Engineer: How does a nanobody cover nonpolar helix surfaces while satisfying the charged side chains around them? That is the problem posed by this HTH TetR-type domain-containing protein from Myxococcia.

The target is: MSLICQSVIMRNPSDPKREAILAASLVQFSRYGYRRTSMADIAKETGSSRASLYSYFENKEEIFRSLSGMLHEQSLAKAESSLKEAASGHPIASCIEEAILGRFTSFHKIVSQSAHGAEIYDENNRLCGELVVSSSARFREMLTKALSAATRAGEIDLRSAGLTAPSAAELIHLSATGLKQHAPDVETLEKRVRSFVRVFFAGLAR

The starting nanobody is: QVQLVETGGGLVQPGGSLRLSCTASGFTGSPPFMTWYRQAPGKQRELVAVIWDDGSFTNYTDSVRGRFTISRDNTKNMVYLQMNSLKPEDTAVYYCNVVGSPSWGQGTQVTVSS

A model of the two together, with the target as the first chain:
Amino acid sequence: MSLICQSVIMRNPSDPKREAILAASLVQFSRYGYRRTSMADIAKETGSSRASLYSYFENKEEIFRSLSGMLHEQSLAKAESSLKEAASGHPIASCIEEAILGRFTSFHKIVSQSAHGAEIYDENNRLCGELVVSSSARFREMLTKALSAATRAGEIDLRSAGLTAPSAAELIHLSATGLKQHAPDVETLEKRVRSFVRVFFAGLAR
Amino acid sequence: QVQLVETGGGLVQPGGSLRLSCTASGFTGSPPFMTWYRQAPGKQRELVAVIWDDGSFTNYTDSVRGRFTISRDNTKNMVYLQMNSLKPEDTAVYYCNVVGSPSWGQGTQVTVSS
Repeated sequence: MSLICQSVIMRNPSDPKREAILAASLVQFSRYGYRRTSMADIAKETGSSRASLYSYFENKEEIFRSLSGMLHEQSLAKAESSLKEAASGHPIASCIEEAILGRFTSFHKIVSQSAHGAEIYDENNRLCGELVVSSSARFREMLTKALSAATRAGEIDLRSAGLTAPSAAELIHLSATGLKQHAPDVETLEKRVRSFVRVFFAGLAR
Repeated sequence: QVQLVETGGGLVQPGGSLRLSCTASGFTGSPPFMTWYRQAPGKQRELVAVIWDDGSFTNYTDSVRGRFTISRDNTKNMVYLQMNSLKPEDTAVYYCNVVGSPSWGQGTQVTVSS
């Protein structure tokens, strides 16, 4: 196989075998749960030896952190792509709606569609707290830039609402985090996000 | 209820090609993370390929890497497995599956023999 890696535009280009381990671990953790999945189970799923697995990862915690990092990068790439549509003349409310959905729906799918989704959610918070914090900060920065541009273009009025672009971005992010609470499926989350955005941006109309 | 329908299987000579299709219906919301599995007679199902919900990441088991390509068309809720350079050891029933789901379709038979 050539040196060309899959998903070359995401984080670092990577070894196909390392990525195969991460793909297999997603399947294993989703089907059987994090606690019940062993390094041997992941190796078996990839068709590789335990020794080969350990040449890439010290333990399953490192595998989970790496997998979580990939999922966070995917979600941020979706959000960024959606927000860039504002430069093409798409309304800022629609762009932010799609950015929120891109940021949150992939992980929510795994949680809601998996027999062990609640465990995956809890372990992501427990093992990957710094990734969650840094990814959230990057998302708020993307929102801040988009809201600033929309304000400069006269599309929305933050000042009359008592907001700055950073404080509006924080409010959107905190609200979106709350919208996924007790959402049993992706459709419910999507409906909540669309309703929230409609109401929020109605308050910012010029 | 998610329902999965696999199609495109058949009898093919070694070195031939087939394209498998997976139609997913009955799910709500945006398209899910998907896999292809296969099960040869007397063996356990084994993971063949995975594709993420937007297609941004794909991966394969070593025995098919470079020969099989997983892809998707989310406008049609379709997932595909292009199988080239088929070998007798690829003979199996092929299943698509939503990551983390216990539900399976009927599968589609692929037979590679001279």

Analyst: All structures and outcomes here are computed predictions, untested by experiment. Numbering runs sequentially along each chain, without an antibody scheme.

Engineer: With the starting design as the current lead, take Gly29→Glu and Asp53→Asn. Gly29 grazes the target; Asp53 hydrogen-bonds to target Gln74 and Ser106 and forms salt bridges with Lys78 and Lys109. Is predicted binding stronger or weaker?

Analyst: Much weaker, with no reliable pose. Neutralizing Asp53 may cost those salt bridges, though Glu29 could also contribute.

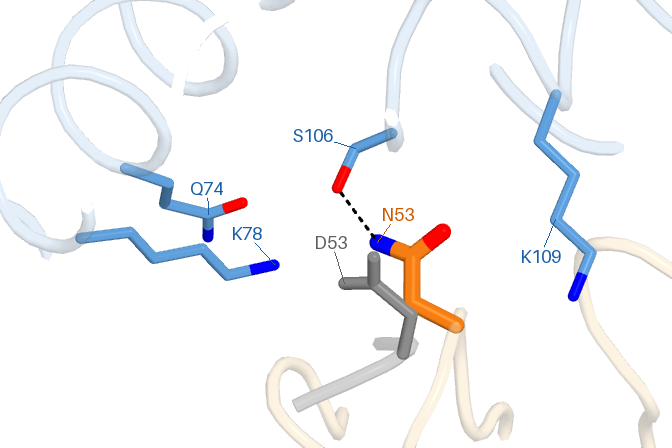
Asp53→Asn, with the old side chain gray, the new orange, and target Gln74, Lys78, Ser106 and Lys109 blue. Throughout, dashed lines are the polar contacts of just the one model drawn; some don't hold up in repeat predictions, and the text doesn't count them.

Engineer: Thr28 rests against target Glu187, and Phe57 against target Glu19, Ala23 and Met70. Are Thr28→Met and Phe57→Gly tolerated together?

Analyst: No, predicted affinity falls sharply and the binder's placement becomes uncertain. Glycine probably leaves that helical patch uncovered, though the changes are confounded.

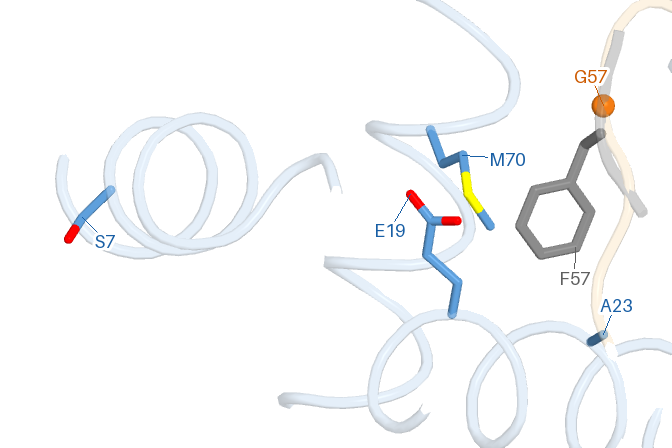
Phe57→Gly beside target Glu19, Ala23 and Met70.

Engineer: Is binding preserved with Thr35→Arg and Asp54→Glu? Thr35 brushes target Val27; Asp54 hydrogen-bonds to target Gln74 and touches Lys78.

Analyst: No, modelled binding is greatly reduced, without a dependable pose. Either longer side chain might crowd the interface.

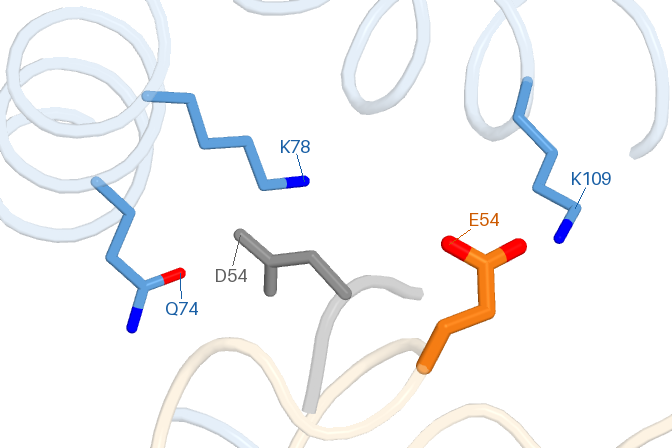
Asp54→Glu with target Gln74, Lys78 and Lys109.

Engineer: Does Asp53→Ser alone, replacing the partner of target Lys78 and Lys109, improve on the current lead?

Analyst: No, it is a large predicted step backward, with no convincing placement. Serine can hydrogen-bond, so aspartate's charge or reach probably matters.

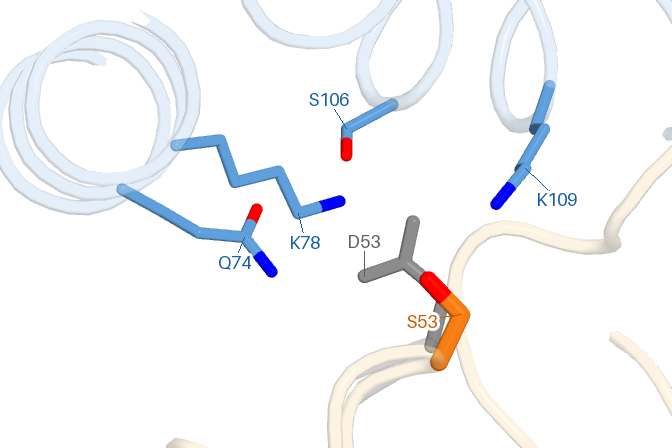
Asp53→Ser overlaid on the earlier pose, with target Lys78 and Lys109.

Engineer: Phe33→Val with Asp53→Pro replaces that aspartate and a ring contacting target Leu26, Leu71, Ser106 and Ile110. Is stronger binding predicted?

Analyst: No, it appears far weaker, and the pose is unresolved. Reduced nonpolar bulk, lost charge and proline's backbone constraint are all plausible causes.

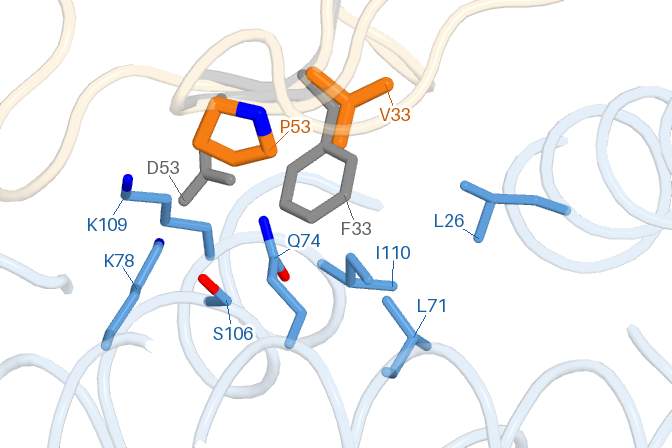
Phe33→Val and Asp53→Pro overlaid on the earlier pose, with target Leu26, Leu71, Lys78 and Lys109.

Engineer: Is Trp52→Phe with Phe57→Leu an upgrade? Trp52 lies against target Met70, Leu71 and Gln74; Phe57 covers target Glu19, Ala23 and Met70.

Analyst: No, a large predicted downgrade. Phe52 reaches target Ala23, Leu26, Met70 and Leu71, but Leu57 retains only Met70. The smaller pair probably fills this surface less well.

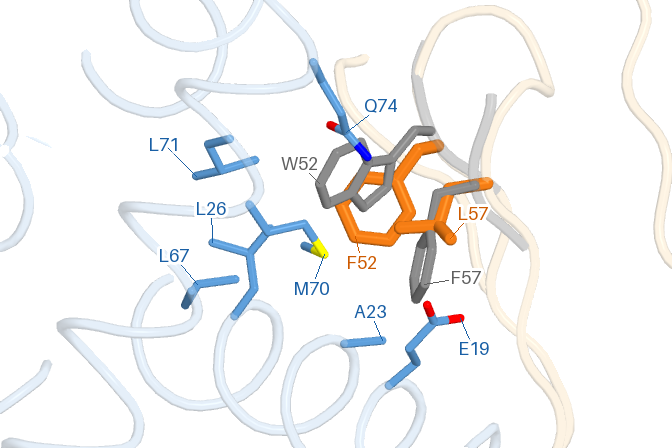
Trp52→Phe and Phe57→Leu against target Ala23, Leu26, Met70 and Leu71.

Engineer: Gly100 skims target Ser30, Arg31 and Gln113 through Ala115. Does Gly100→Ile make a stronger or weaker binder?

Analyst: A much weaker one, as modelled. Ile100 meets target Gln113 and Ser114, but binder Phe33 loses target Leu71 and Ser106. Added bulk may disturb neighboring packing.

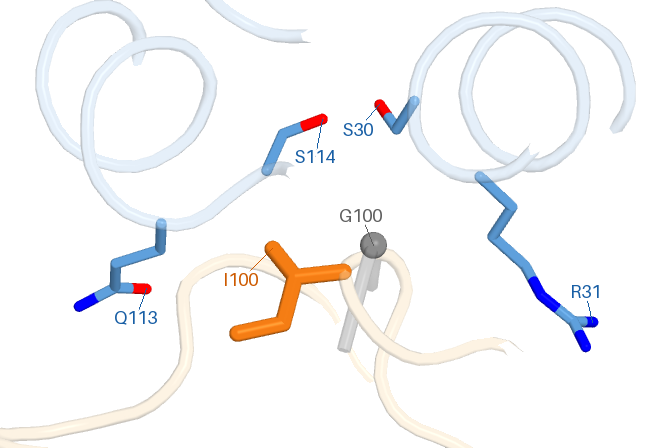
Gly100→Ile near target Ser30, Arg31, Gln113 and Ser114.

Engineer: Is Phe57→Ala tolerated alone, removing the ring from target Glu19, Ala23 and Met70?

Analyst: No, much of the predicted affinity is lost, and no trustworthy pose emerges. This isolates position 57 and suggests that a methyl group cannot span the patch.

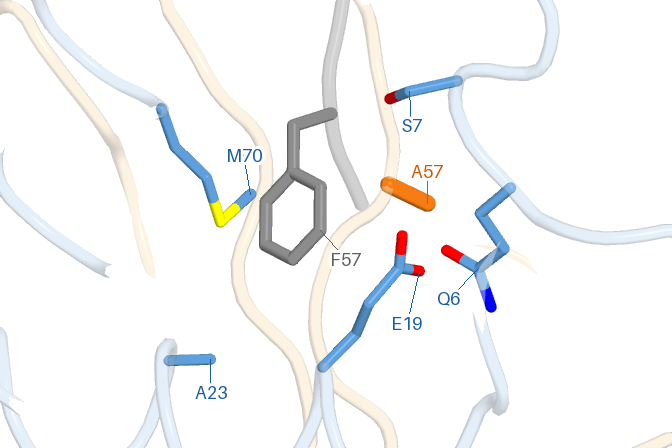
Phe57→Ala overlaid on the earlier pose, with target Glu19, Ala23 and Met70.

Engineer: Gly29 lightly touches target Val186, Glu187 and Glu190, while Val50 sits on target Ala23. Do Gly29→Tyr and Val50→Leu preserve binding?

Analyst: No, computed binding drops steeply. Both add bulk, but without a reliable pose, contacts cannot explain the loss.

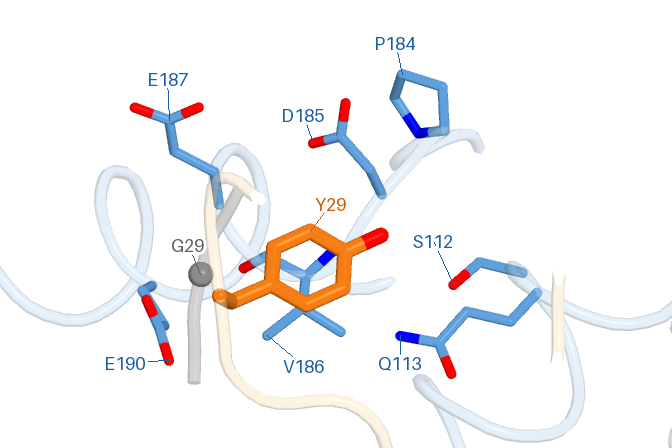
Gly29→Tyr overlaid on the earlier pose, with target Val186, Glu187 and Glu190.

Engineer: Is Gly29→Thr alone, at that same glancing contact, an improvement?

Analyst: No, a major predicted setback. Thr29 hydrogen-bonds to target Gln113, but binder Ser30 and Pro31 lose their respective hydrogen bonds to target Glu190 and Lys109, with Ser30's backbone taking over Lys109. Glycine may permit a loop shape that other residues disfavor.

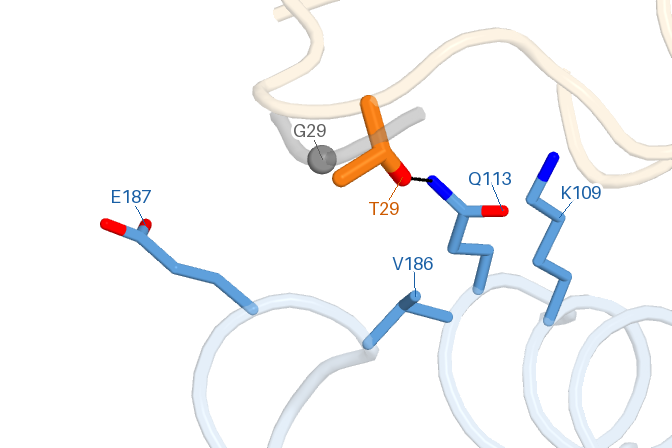
Gly29→Thr with the old binder overlaid on the new pose, near target Lys109 and Gln113.

Engineer: Asp54 hydrogen-bonds to target Gln74, and Asn59 contacts target Glu19 and Ala20. Are Asp54→Gln and Asn59→Gln predicted to strengthen binding?

Analyst: No, it appears far weaker, with uncertain placement. Extra length at either position, or the lost charge, could be responsible.

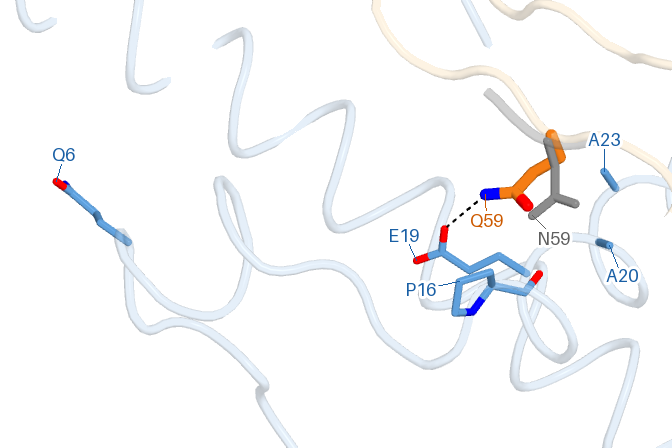
Asn59→Gln beside target Pro16, Glu19 and Ala20.

Engineer: Is Gly29→Phe with Val99→Leu an upgrade? Gly29 makes only glancing contact, while Val99 rests on target Leu26 and Val27.

Analyst: No, a steep predicted downgrade. Phe29 meets target Val186 and Glu187, and Leu99 meets target Leu26, Ser30 and Ile110. However, the pose shifts and CDR1 loses hydrogen bonds, which may outweigh the new packing.

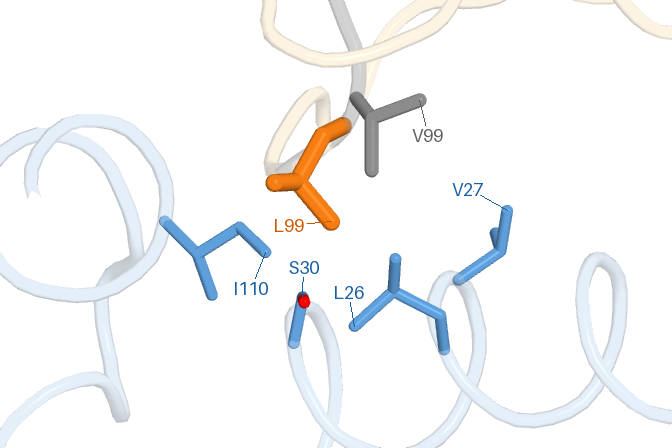
Val99→Leu among target Leu26, Val27, Ser30 and Ile110.

Engineer: Ser56 just reaches target Gln74. Is the Ser56→Asp variant stronger or weaker?

Analyst: Far weaker in the prediction, with no dependable pose to explain why. Partly burying an unpaired charge is one possibility. The starting design remains the current lead.

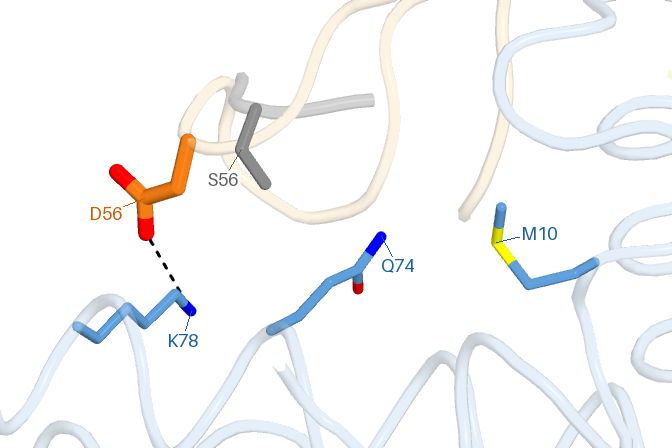
Ser56→Asp near target Met10, Gln74 and Lys78.

Engineer: Is Asn59→Ser tolerated where the asparagine lies against target Glu19 and Ala20?

Analyst: Yes, and predicted affinity even improves. Ser59 hydrogen-bonds to the backbone of target Ala20. Binder Thr61, Arg65 and Ser101 gain hydrogen bonds to target Thr46, Pro16 and Arg31, respectively. A shorter polar side chain may let the surfaces settle closer. This becomes the current lead.

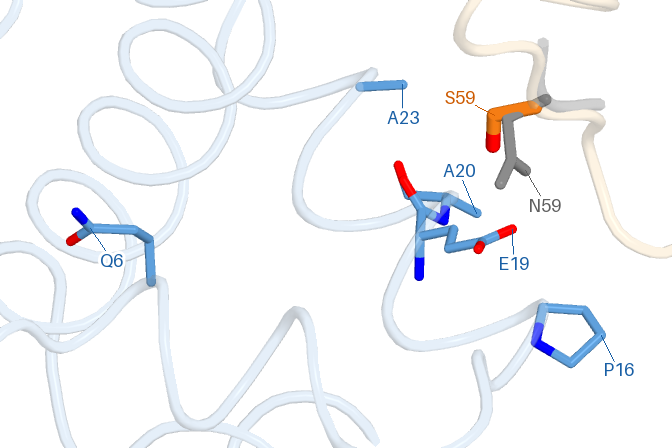
Asn59→Ser beside target Pro16, Glu19 and Ala20.

Engineer: Pro32 grazes target Lys109 and Gln113; Asp54 now hydrogen-bonds to target Gln74 and forms a salt bridge with Lys78. Do Pro32→Phe and Asp54→Tyr preserve binding?

Analyst: Predicted binding is preserved and improved. Phe32 nestles among target Leu26, Leu71, Ser106, Lys109 and Ile110, taking over Leu71 and Ser106 from binder Phe33, and its backbone hydrogen-bonds to target Gln113. Tyr54 only brushes target Lys109. The new aromatic packing may outweigh the lost polar contacts, but neither change is isolated. Both join Ser59 in the current lead.

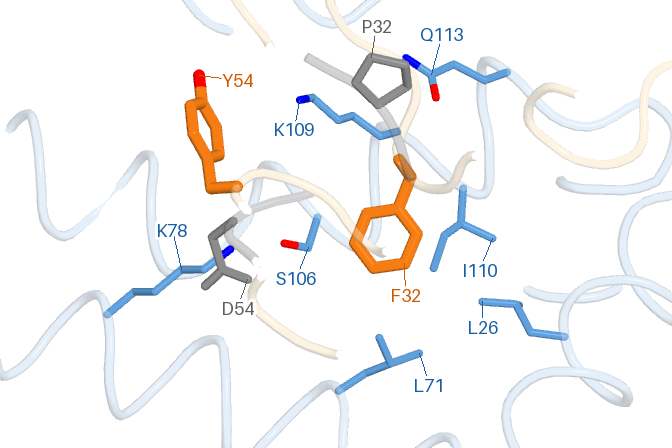
Pro32→Phe and Asp54→Tyr with target Leu26, Leu71, Lys78, Lys109 and Ile110.

Engineer: Phe33 now covers target Leu26, Val27 and Ser30. Does Phe33→Leu improve on the current lead?

Analyst: No, it is a predicted step backward. Leu33 keeps target Leu26 and Val27 but loses the target's Ser30, while binder Phe32 loses target Leu71 and Ser106. The ring at 33 may brace its neighbor.

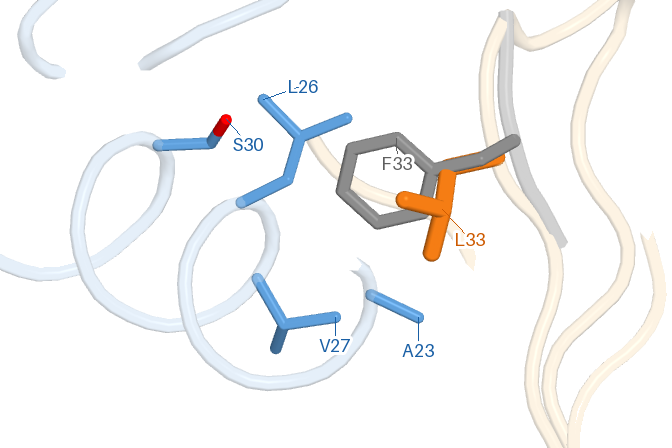
Phe33→Leu against target Leu26, Val27 and Ser30.

Engineer: Trp52 now spans target Leu26, Leu67, Met70, Leu71 and Gln74. Is the Trp52→Val variant predicted to bind more strongly?

Analyst: No, it appears weaker. Val52 scarcely reaches target Leu26, and is probably too short to cover the nonpolar surface beneath the indole.

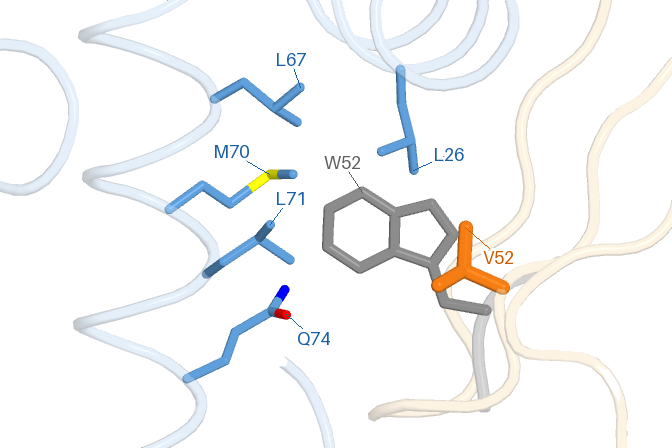
Trp52→Val with target Leu26, Leu67, Met70 and Leu71.

Engineer: This round pairs Asn97→Asp with Val99→His. Asn97 hydrogen-bonds to target Arg31, and Val99 now touches target Gln113. Is it an upgrade?

Analyst: No, a large predicted downgrade, although Asp97 forms a salt bridge with target Arg31 and His99 hydrogen-bonds to target Gln113. Binder Phe57 loses target Ala23, but the contacts hardly explain so large a drop. Stripping water from the new polar groups may be costly.

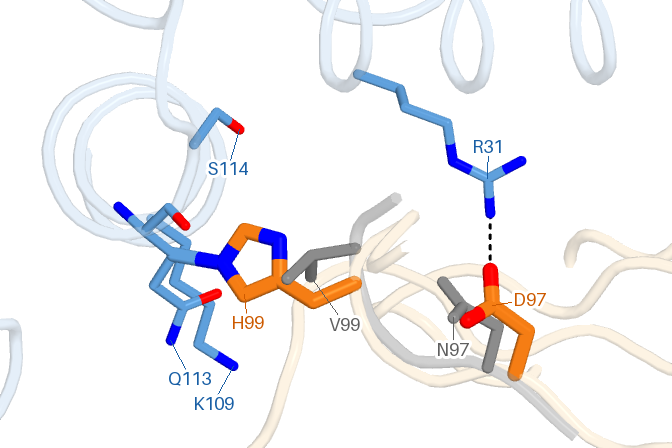
Asn97→Asp and Val99→His near target Arg31 and Gln113.

Engineer: Which design is best overall?

Analyst: The one carrying Pro32→Phe, Asp54→Tyr and Asn59→Ser. It is predicted to bind far better than the start, with a confidently modelled interface.

Its sequence is: QVQLVETGGGLVQPGGSLRLSCTASGFTGSPFFMTWYRQAPGKQRELVAVIWDYGSFTSYTDSVRGRFTISRDNTKNMVYLQMNSLKPEDTAVYYCNVVGSPSWGQGTQVTVSS

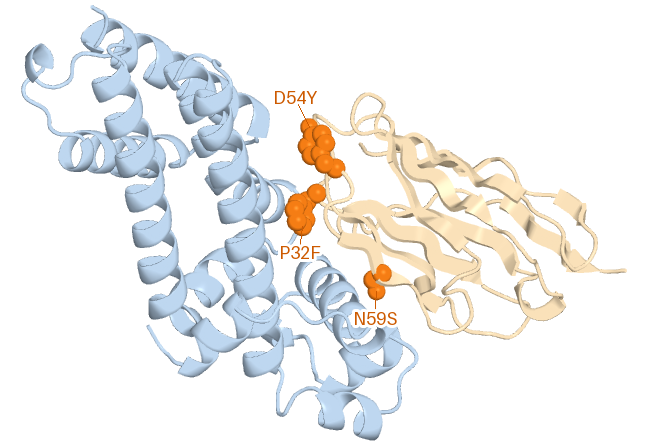
The whole final complex, with the target pale blue, the binder pale orange and the side chains that differ from the start as orange spheres.

Engineer: What does this target want from a binder?

Analyst: The predictions favor an aromatic core of binder Phe32, Phe33, Trp52 and Phe57 over target Ala23, Leu26, Val27, Met70, Leu71 and Ile110. Phe32 is supported only in combination with Tyr54. Around that core, they favor aspartate at binder 53 to pair with target Lys109, a small hydrogen-bonding serine at binder 59, and glycines at binder 29 and 100. Binder Tyr37 and Asn97 also hydrogen-bond to target Glu45 and Arg31, respectively.

They disfavor shrinking the binder's aromatics at 33, 52 or 57, neutralizing Asp53, adding bulk at those glycines, or placing aspartate at 56. A new hydrogen bond or salt bridge can accompany weaker predicted binding, so each gain should be weighed against what the rest of the interface gives up.